Reshaping a nanobody against a polymerase beta nucleotidyltransferase domain

The surface this nanobody covers is mostly helical, with a short stretch of strand, and it mixes exposed aromatic rings with charged side chains. It belongs to a polymerase beta nucleotidyltransferase domain-containing protein from the Parcubacteria group. All structures and outcomes here come from computer predictions assessed at the interface, not from measurements.

Target sequence: MEITDKIKNISDKIVAEYKPEKIILFGSFAWGNPTKDSDIDLLVVKKSDKSPFDRVRDVYRIIFSMGGAIDILVYTPEQIERRKKINDPFILKIINEGKLLYAR

Starting nanobody: QVQLVESGGGSVQPGGSLRLSCVVSGYNVRNNENGWFRQVPGKGLEWVSGIRQSLGKKYYADSVKGRFTISQDNAKNTVYLQMNSLKPEDTAMYYCAAFVLYPTSEALRAYWGKGTQVTVSS

A model of the two together, with the target as the first chain:
């Protein structure tokens, strides 16, 4: 299976079972030079009142059968706006240079 | 830098018991969610159990409820998984995980150990 197909399958499963607002691919598969050992890095944006721990755990429960080299961050839209307001270079790089895989 | 080192794996007969340990450095176990995952060769990673001691909460997958107990020792910065009534289906590489909240960035990151093998066979 091509890595592009795997990334799409992961995104589709998160969309179907978690119903996020957005999924953005970042890291080496979006803007770098990926290797066989590179993690698939995903930012999932989800409206939620759950704790950061519960959000990340819920996504890992959905994708755990799809392999172990997947790194997940789960932010709410409010967190994204707070990070943008303070010019967080990490979040700005993801939203400006990442690959949008899904948007509601 | 966060490091997790698992130990306590081994071979055991069905019905037996093992206790896994995960020694953590680079953060305090009491301030984060810690957990156990497992992987059967050729299968995906399965979540097993989690603990968030600051909230007094412990979690278990349905497949291990009543047989496995997660705990931690904050003084030793160590997370444990007591596994009783082991079945051949529990055979897997067991990984310790930490979910670390970085308050300044609001990022929650997952860190993984290298795993310890558990084999249940007659």
């Amino acid at each position: 299976m091509e890595i592009t197909d795997k990334i799409k399958n992961i995104s589709d499963k998160i969309v179907a079972e978690y119903k996020p607002e957005k999924i953005i691919l970042f890291g080496s598969f979006a803007w770098g030079n990926p290797t066989k050992d590179s993690d698939i890095d995903l930012l999932v944006v989800k409206k939620s009142d759950k704790s950061p721990f519960d959000r990340v755990r819920d996504v890992y429960r959905i994708i755990f059968s799809m392999g172990g080299a997947i790194d997940i961050l789960v932010y709410t839209p409010e967190q994204i706006e707070r990070r943008k307001k303070i010019n967080d270079p990490f979040i700005l790089k993801i939203i400006n240079e990442g690959k949008l895989l899904y948007a509601r | 830098q966060v490091q997790l080192v698992e130990s306590g794996g081994g071979s055991v007969q069905p019905g037996g018991s093992l206790r896994l340990s995960c020694v953590v450095s680079g953060y305090n176990v009491r301030n984060n969610e810690n957990g156990w995952f497992r992987q059967v060769p050729g299968k995906g990673l399965e979540w097993v159990s989690g603990i968030r001691q600051s909230l007094g909460k412990k979690y278990y997958a349905d497949s291990v409820k009543g047989r496995f107990t997660i705990s931690q020792d904050n003084a030793k910065n160590t997370v444990y998984l007591q596994m009783n009534s082991l079945k051949p289906e529990d055979t897997a590489m067991y990984y310790c995980a930490a979910f670390v909240l970085y308050p300044t960035s609001e990022a929650l990151r997952a860190y993984w150990g290298k795993g310890t093998q558990v084999t249940v066979s007659s």

Numbering runs sequentially along each chain, without an antibody scheme. Mutations are always in the binder, and each mutant is built on and compared with the baseline, the best design so far.

Q: In CDR1, N31 grazes target F53, while E33 rests against that ring and forms a salt bridge with target R57. What do N31→D and E33→Y do?

A: The pair is predicted to be harmful. No reliable pose emerges, so the loss of the charge that paired with R57 is only a possible cause.

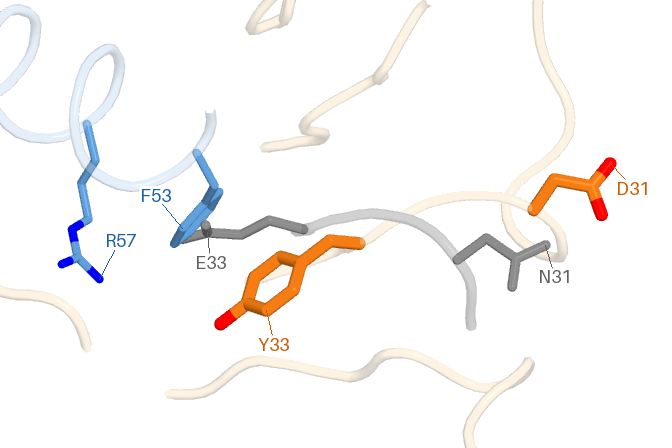
E33→Y and N31→D are shown near target F53 and R57, with old side chains gray, new ones orange and target residues blue. Each close-up shows one of several predicted models, with close polar atoms joined by dashes; the text follows the consensus of the predictions, so the two can differ.

Q: R52 in CDR2 also leans on target F53, and T104 in CDR3 has a backbone hydrogen bond to target R83. How do R52→Y and T104→Q fare?

A: This mutant ranks lower. Its placement is uncertain, leaving no contacts to explain why.

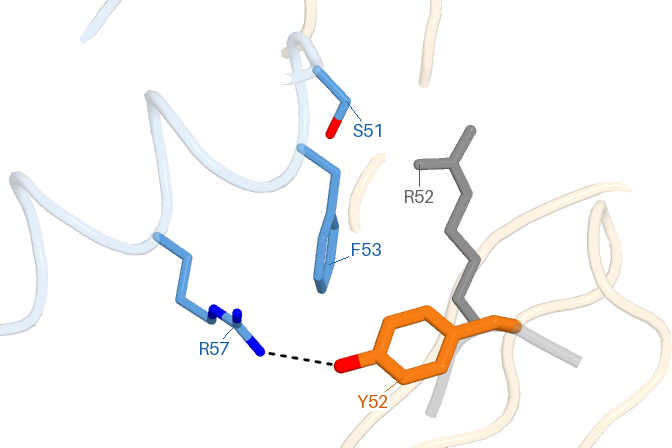
R52→Y is shown with target S51, F53 and R57.

Q: In CDR3, S105 makes backbone hydrogen bonds to target Y75 and R83. E106 hydrogen-bonds to target Q79 and forms salt bridges with target R82 and R83. What about S105→D with E106→D?

A: They are predicted to be harmful, and the pose is unresolved. Aspartate keeps glutamate's charge but is shorter, so it may reach the arginines less easily.

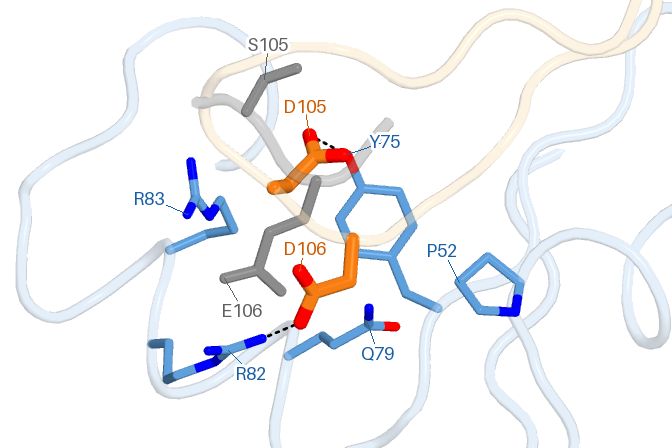
E106→D and S105→D appear with target Y75, Q79, R82 and R83.

Q: Binder E33 and R52 both touch target F53, with E33 also bridging to target R57. What if both become hydrophobic, through E33→L and R52→W?

A: The mutant ranks lower and has no dependable pose. Simply surrounding F53 with greasier side chains seems insufficient.

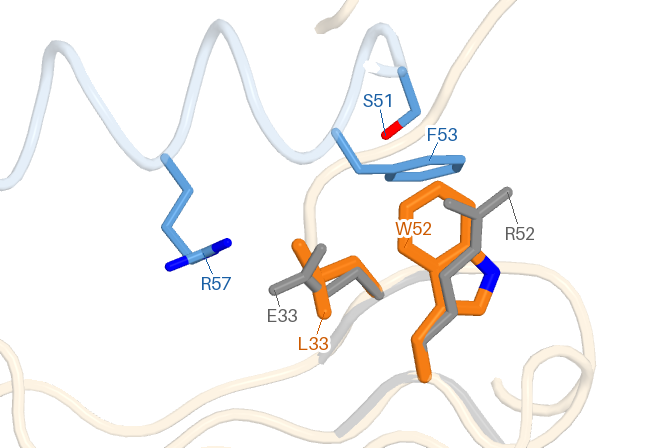
R52→W and E33→L are laid onto the earlier design's pose, beside target S51, F53 and R57.

Q: N32 in CDR1 only brushes target F53, while E33 contacts both that ring and target R57. What follows from N32→D and the charge reversal E33→R?

A: The pair is predicted to be helpful and enters the baseline. R33 lies against F53 without the salt bridge, and D32 has no lasting contact. The pose shifts: framework F37 meets target R57, and framework Y95 meets target F64. Meanwhile binder L45 loses its backbone hydrogen bond with F64, W47 leaves target R61, and F99 leaves target Y60. The gain may come from this reseating, though neither mutation can take sole credit.

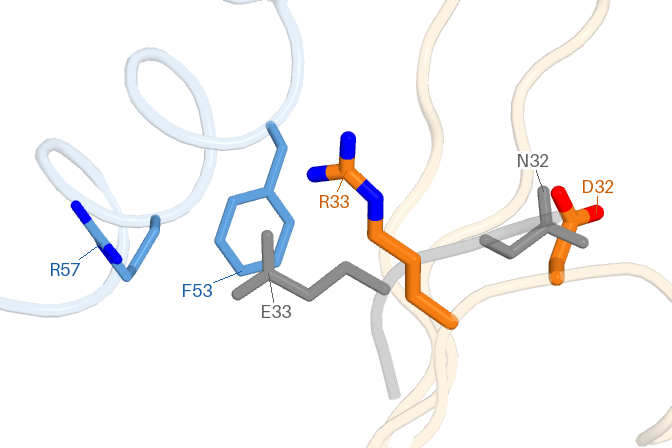
E33→R and N32→D are shown with target F53 and R57.

Q: S105 now has a backbone hydrogen bond to target Y75, and nearby A107 sits against the same tyrosine. Where do S105→Q and A107→D land?

A: They rank far lower, with no trustworthy pose. One plausible cost is stripping water from a charged aspartate where a methyl group met the ring.

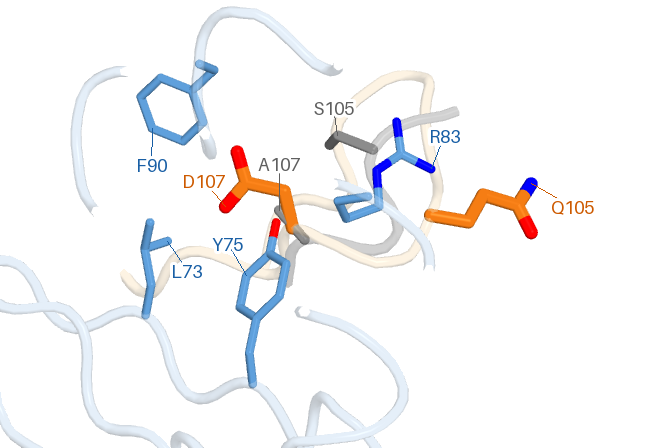
A107→D and S105→Q appear with target L73, Y75, R83 and F90.

Q: L108 in CDR3 nestles against target P52, F53 and V56. What happens when L108→V accompanies S105→Q, at the position bonded to target Y75?

A: This mutant ranks far higher and becomes the baseline. Q105 keeps the backbone bond, V108 keeps leucine's partners, and binder F99 gains contact with target R57. The smaller valine may let the loop settle more snugly, although its effect is not isolated. Since glutamine is acceptable here, suspicion for the previous result falls on A107→D.

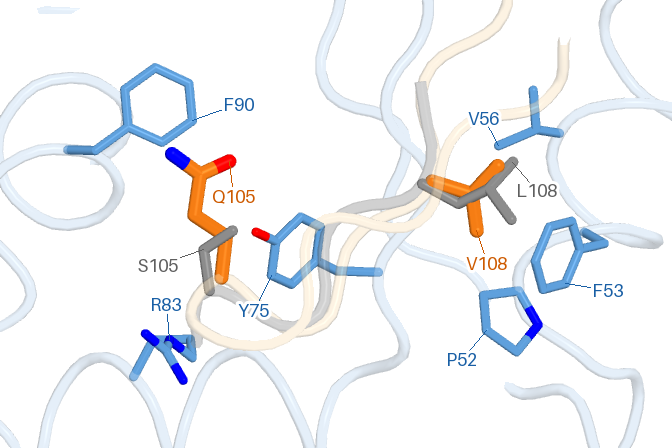
L108→V and S105→Q are shown with target P52, F53, V56 and Y75.

Q: Q105 has its backbone bond to target Y75, while R109 in CDR3 forms a salt bridge with target D71 and touches target L73. How do Q105→L and R109→Y compare?

A: They are predicted to be harmful. L105 keeps the bond and reaches target F90, while Y109 retains L73 but loses the salt bridge. That lost charge pair probably outweighs the added hydrophobic contact.

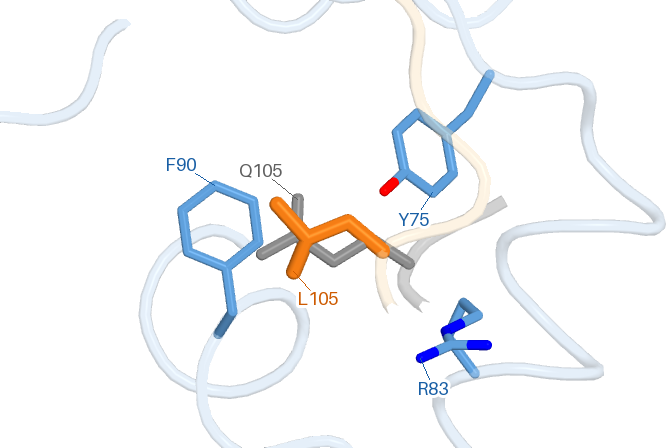
Q105→L is shown with target Y75, R83 and F90.

Q: S54 in CDR2 has no persistent target contact, and T104 has its backbone bond to target R83. What comes of S54→D and T104→S?

A: The mutant ranks higher, and both mutations carry forward. D54 finds no steady partner and S104 keeps the same bond, so the contacts do not explain the gain.

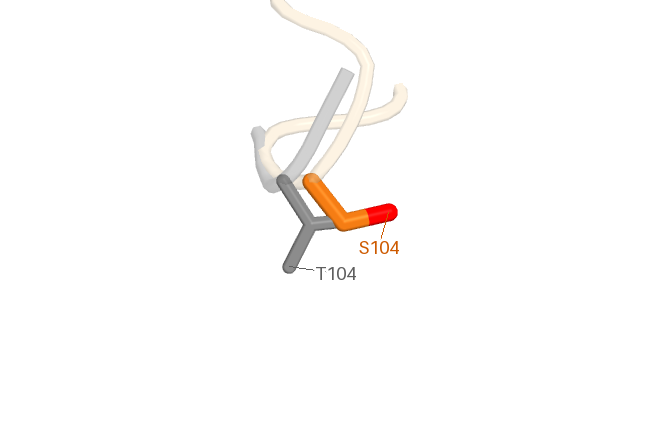
T104→S is shown with no target residue near enough to draw.

Q: V29 in CDR1 makes no regular contact with the target, while A107 touches target Y75. What do V29→F and A107→N change?

A: They are predicted to be harmless, ranking about level, and the baseline stays. F29 remains unengaged. N107 lies against Y75 and adds a hydrogen bond to it, while binder E106 loses its close packing with target R83. These effects may cancel.

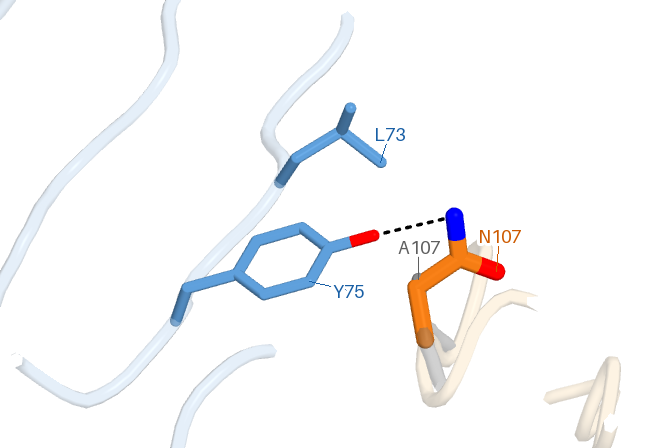
A107→N appears beside target L73 and Y75.

Q: S104 has a backbone bond to target R83. E106 has one to target Q79, pairs with target R82 and R83, and lies along R83. Suppose the acid moves, through S104→D and E106→H?

A: The move is predicted to be very harmful. D104 keeps the backbone bond and H106 hydrogen-bonds to R83, but the salt bridges and the Q79 bond disappear. An acid at 104 apparently cannot stand in for glutamate at 106.

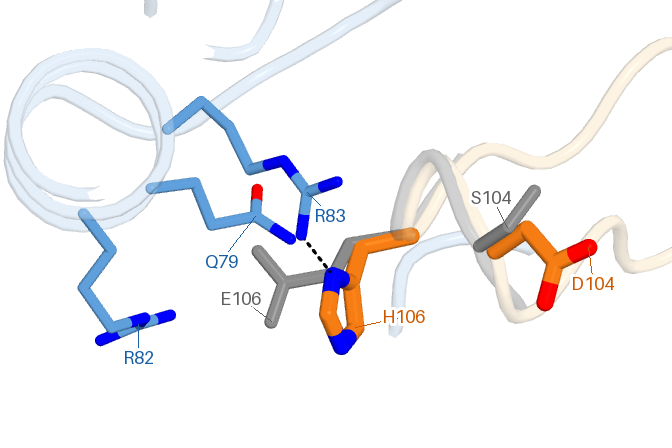
E106→H and S104→D are shown with target Q79, R82 and R83.

Q: R33 rests on target F53, and E106 pairs with target R82 and R83. What is the effect of R33→G with E106→R?

A: The mutant ranks far lower and cannot be placed reliably. Arginine at 106 would likely repel the target's arginines, and glycine offers F53 no side chain.

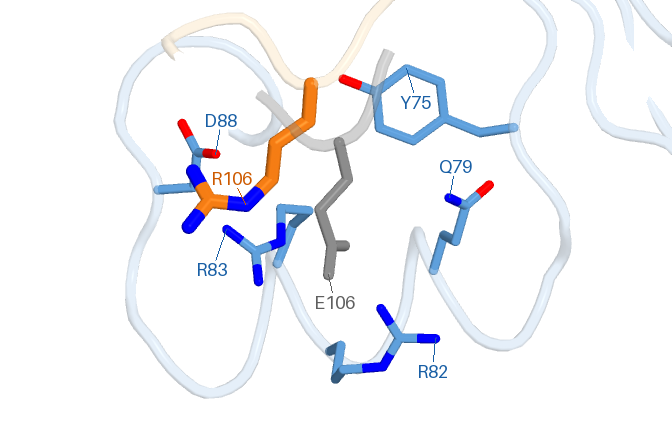
E106→R appears with target Y75, Q79, R82, R83 and D88.

Q: With R33 against target F53 and Q105 bonded to target Y75, how does the reversion R33→E fare alongside Q105→Y?

A: It ranks lower. E33 touches F53 and regains the salt bridge with target R57, while Y105 keeps the backbone bond and meets target F90. These added contacts leave the decline unexplained.

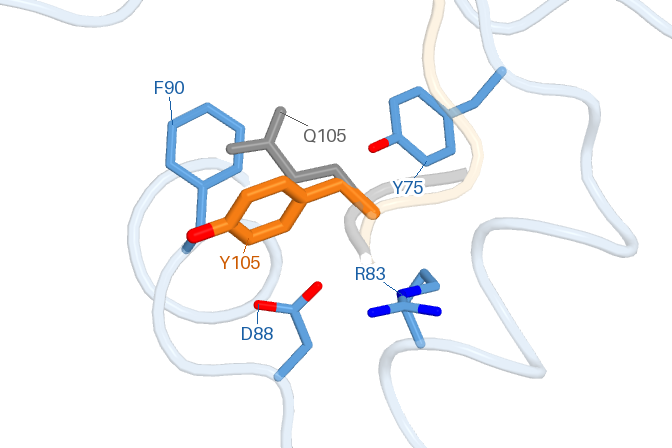
Q105→Y is shown with target Y75, R83, D88 and F90.

Q: Neither V29 in CDR1 nor Y102 in CDR3 consistently touches the target. What about V29→F with Y102→N?

A: The pair is predicted to be harmless but brings no clear gain, so the baseline holds. Neither new residue engages the target, which likely accounts for the similar rank.

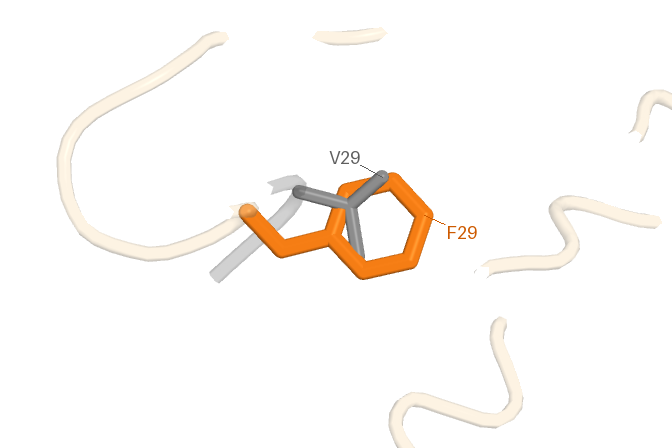
V29→F is shown with no target residue within drawing range.

Q: R33 contacts target F53, and F99 in CDR3 spans target F53, V56 and R57. What do the smaller, polar replacements R33→S and F99→N do?

A: They are predicted to be strongly harmful, and no credible pose results. Shrinking both side chains probably uncovers part of the hydrophobic patch around F53.

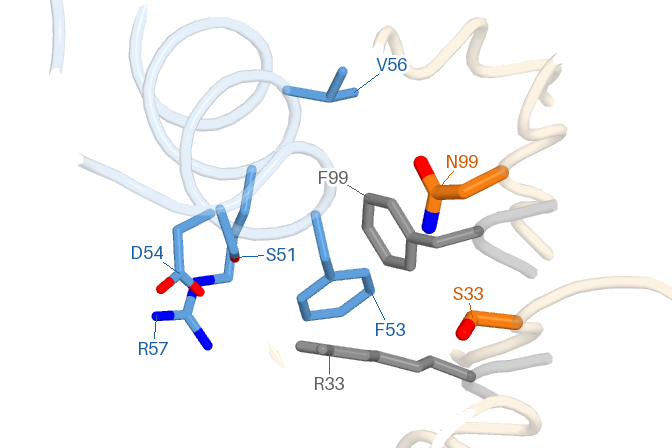
F99→N and R33→S appear with target F53, V56 and R57.

Q: E106 engages target Q79, R82 and R83, and A107 sits against target Y75. How do E106→H and A107→D combine?

A: The mutant ranks far lower, with its pose unsettled. Each mutation appeared in an earlier steep decline, consistent with costs from both removing the acid at 106 and placing one beside Y75.

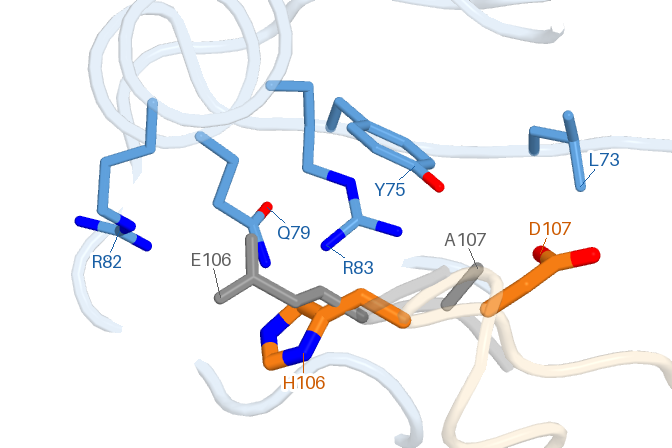
E106→H and A107→D are shown with target L73, Y75, Q79, R82 and R83.

The best design overall carries N32→D, E33→R, S54→D, T104→S, S105→Q and L108→V. It ranks far higher than the start, and its interface is predicted with moderate confidence.

Final nanobody: QVQLVESGGGSVQPGGSLRLSCVVSGYNVRNDRNGWFRQVPGKGLEWVSGIRQDLGKKYYADSVKGRFTISQDNAKNTVYLQMNSLKPEDTAMYYCAAFVLYPSQEAVRAYWGKGTQVTVSS

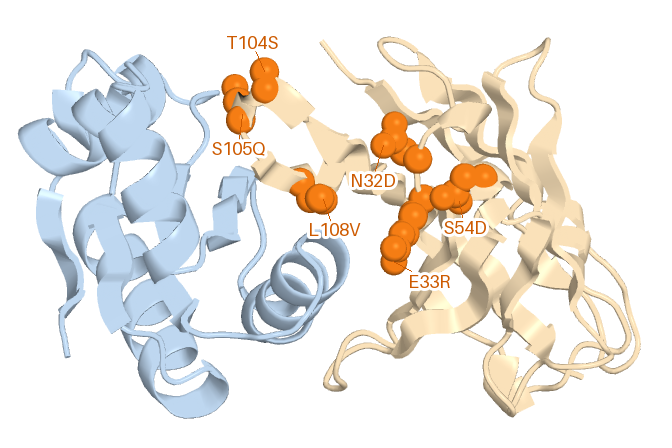
The whole final complex shows the target in pale blue and the binder in pale orange, with side chains that differ from the start as orange spheres.

Because mutations come in pairs, what this target wants at any one position remains an inference. The predictions favor an interface led by CDR3, with an aromatic F99, a hydrophobic L101 and a compact V108 covering the patch around target F53, joined by the long side chain of R33. They favor matched charges too: glutamate at 106 for target R82 and R83, and arginine at 109 for target D71. Positions 104 and 105 supply backbone bonds, with serine and glutamine in the best design, while 107 suits a small, neutral alanine or asparagine. Binder F37, L45, Y95, A110 and W112 complete the cover over target R57, Y60 and F64, though no mutant tests them.

The predictions argue against shortening, neutralizing or reversing the acid at 106, putting aspartate at 107, giving up the positive charge at 109, or making 33 and 99 small and polar. They also give no reason to chase extra contacts for their own sake, since both mutants seen to reach target F90 from position 105 rank lower.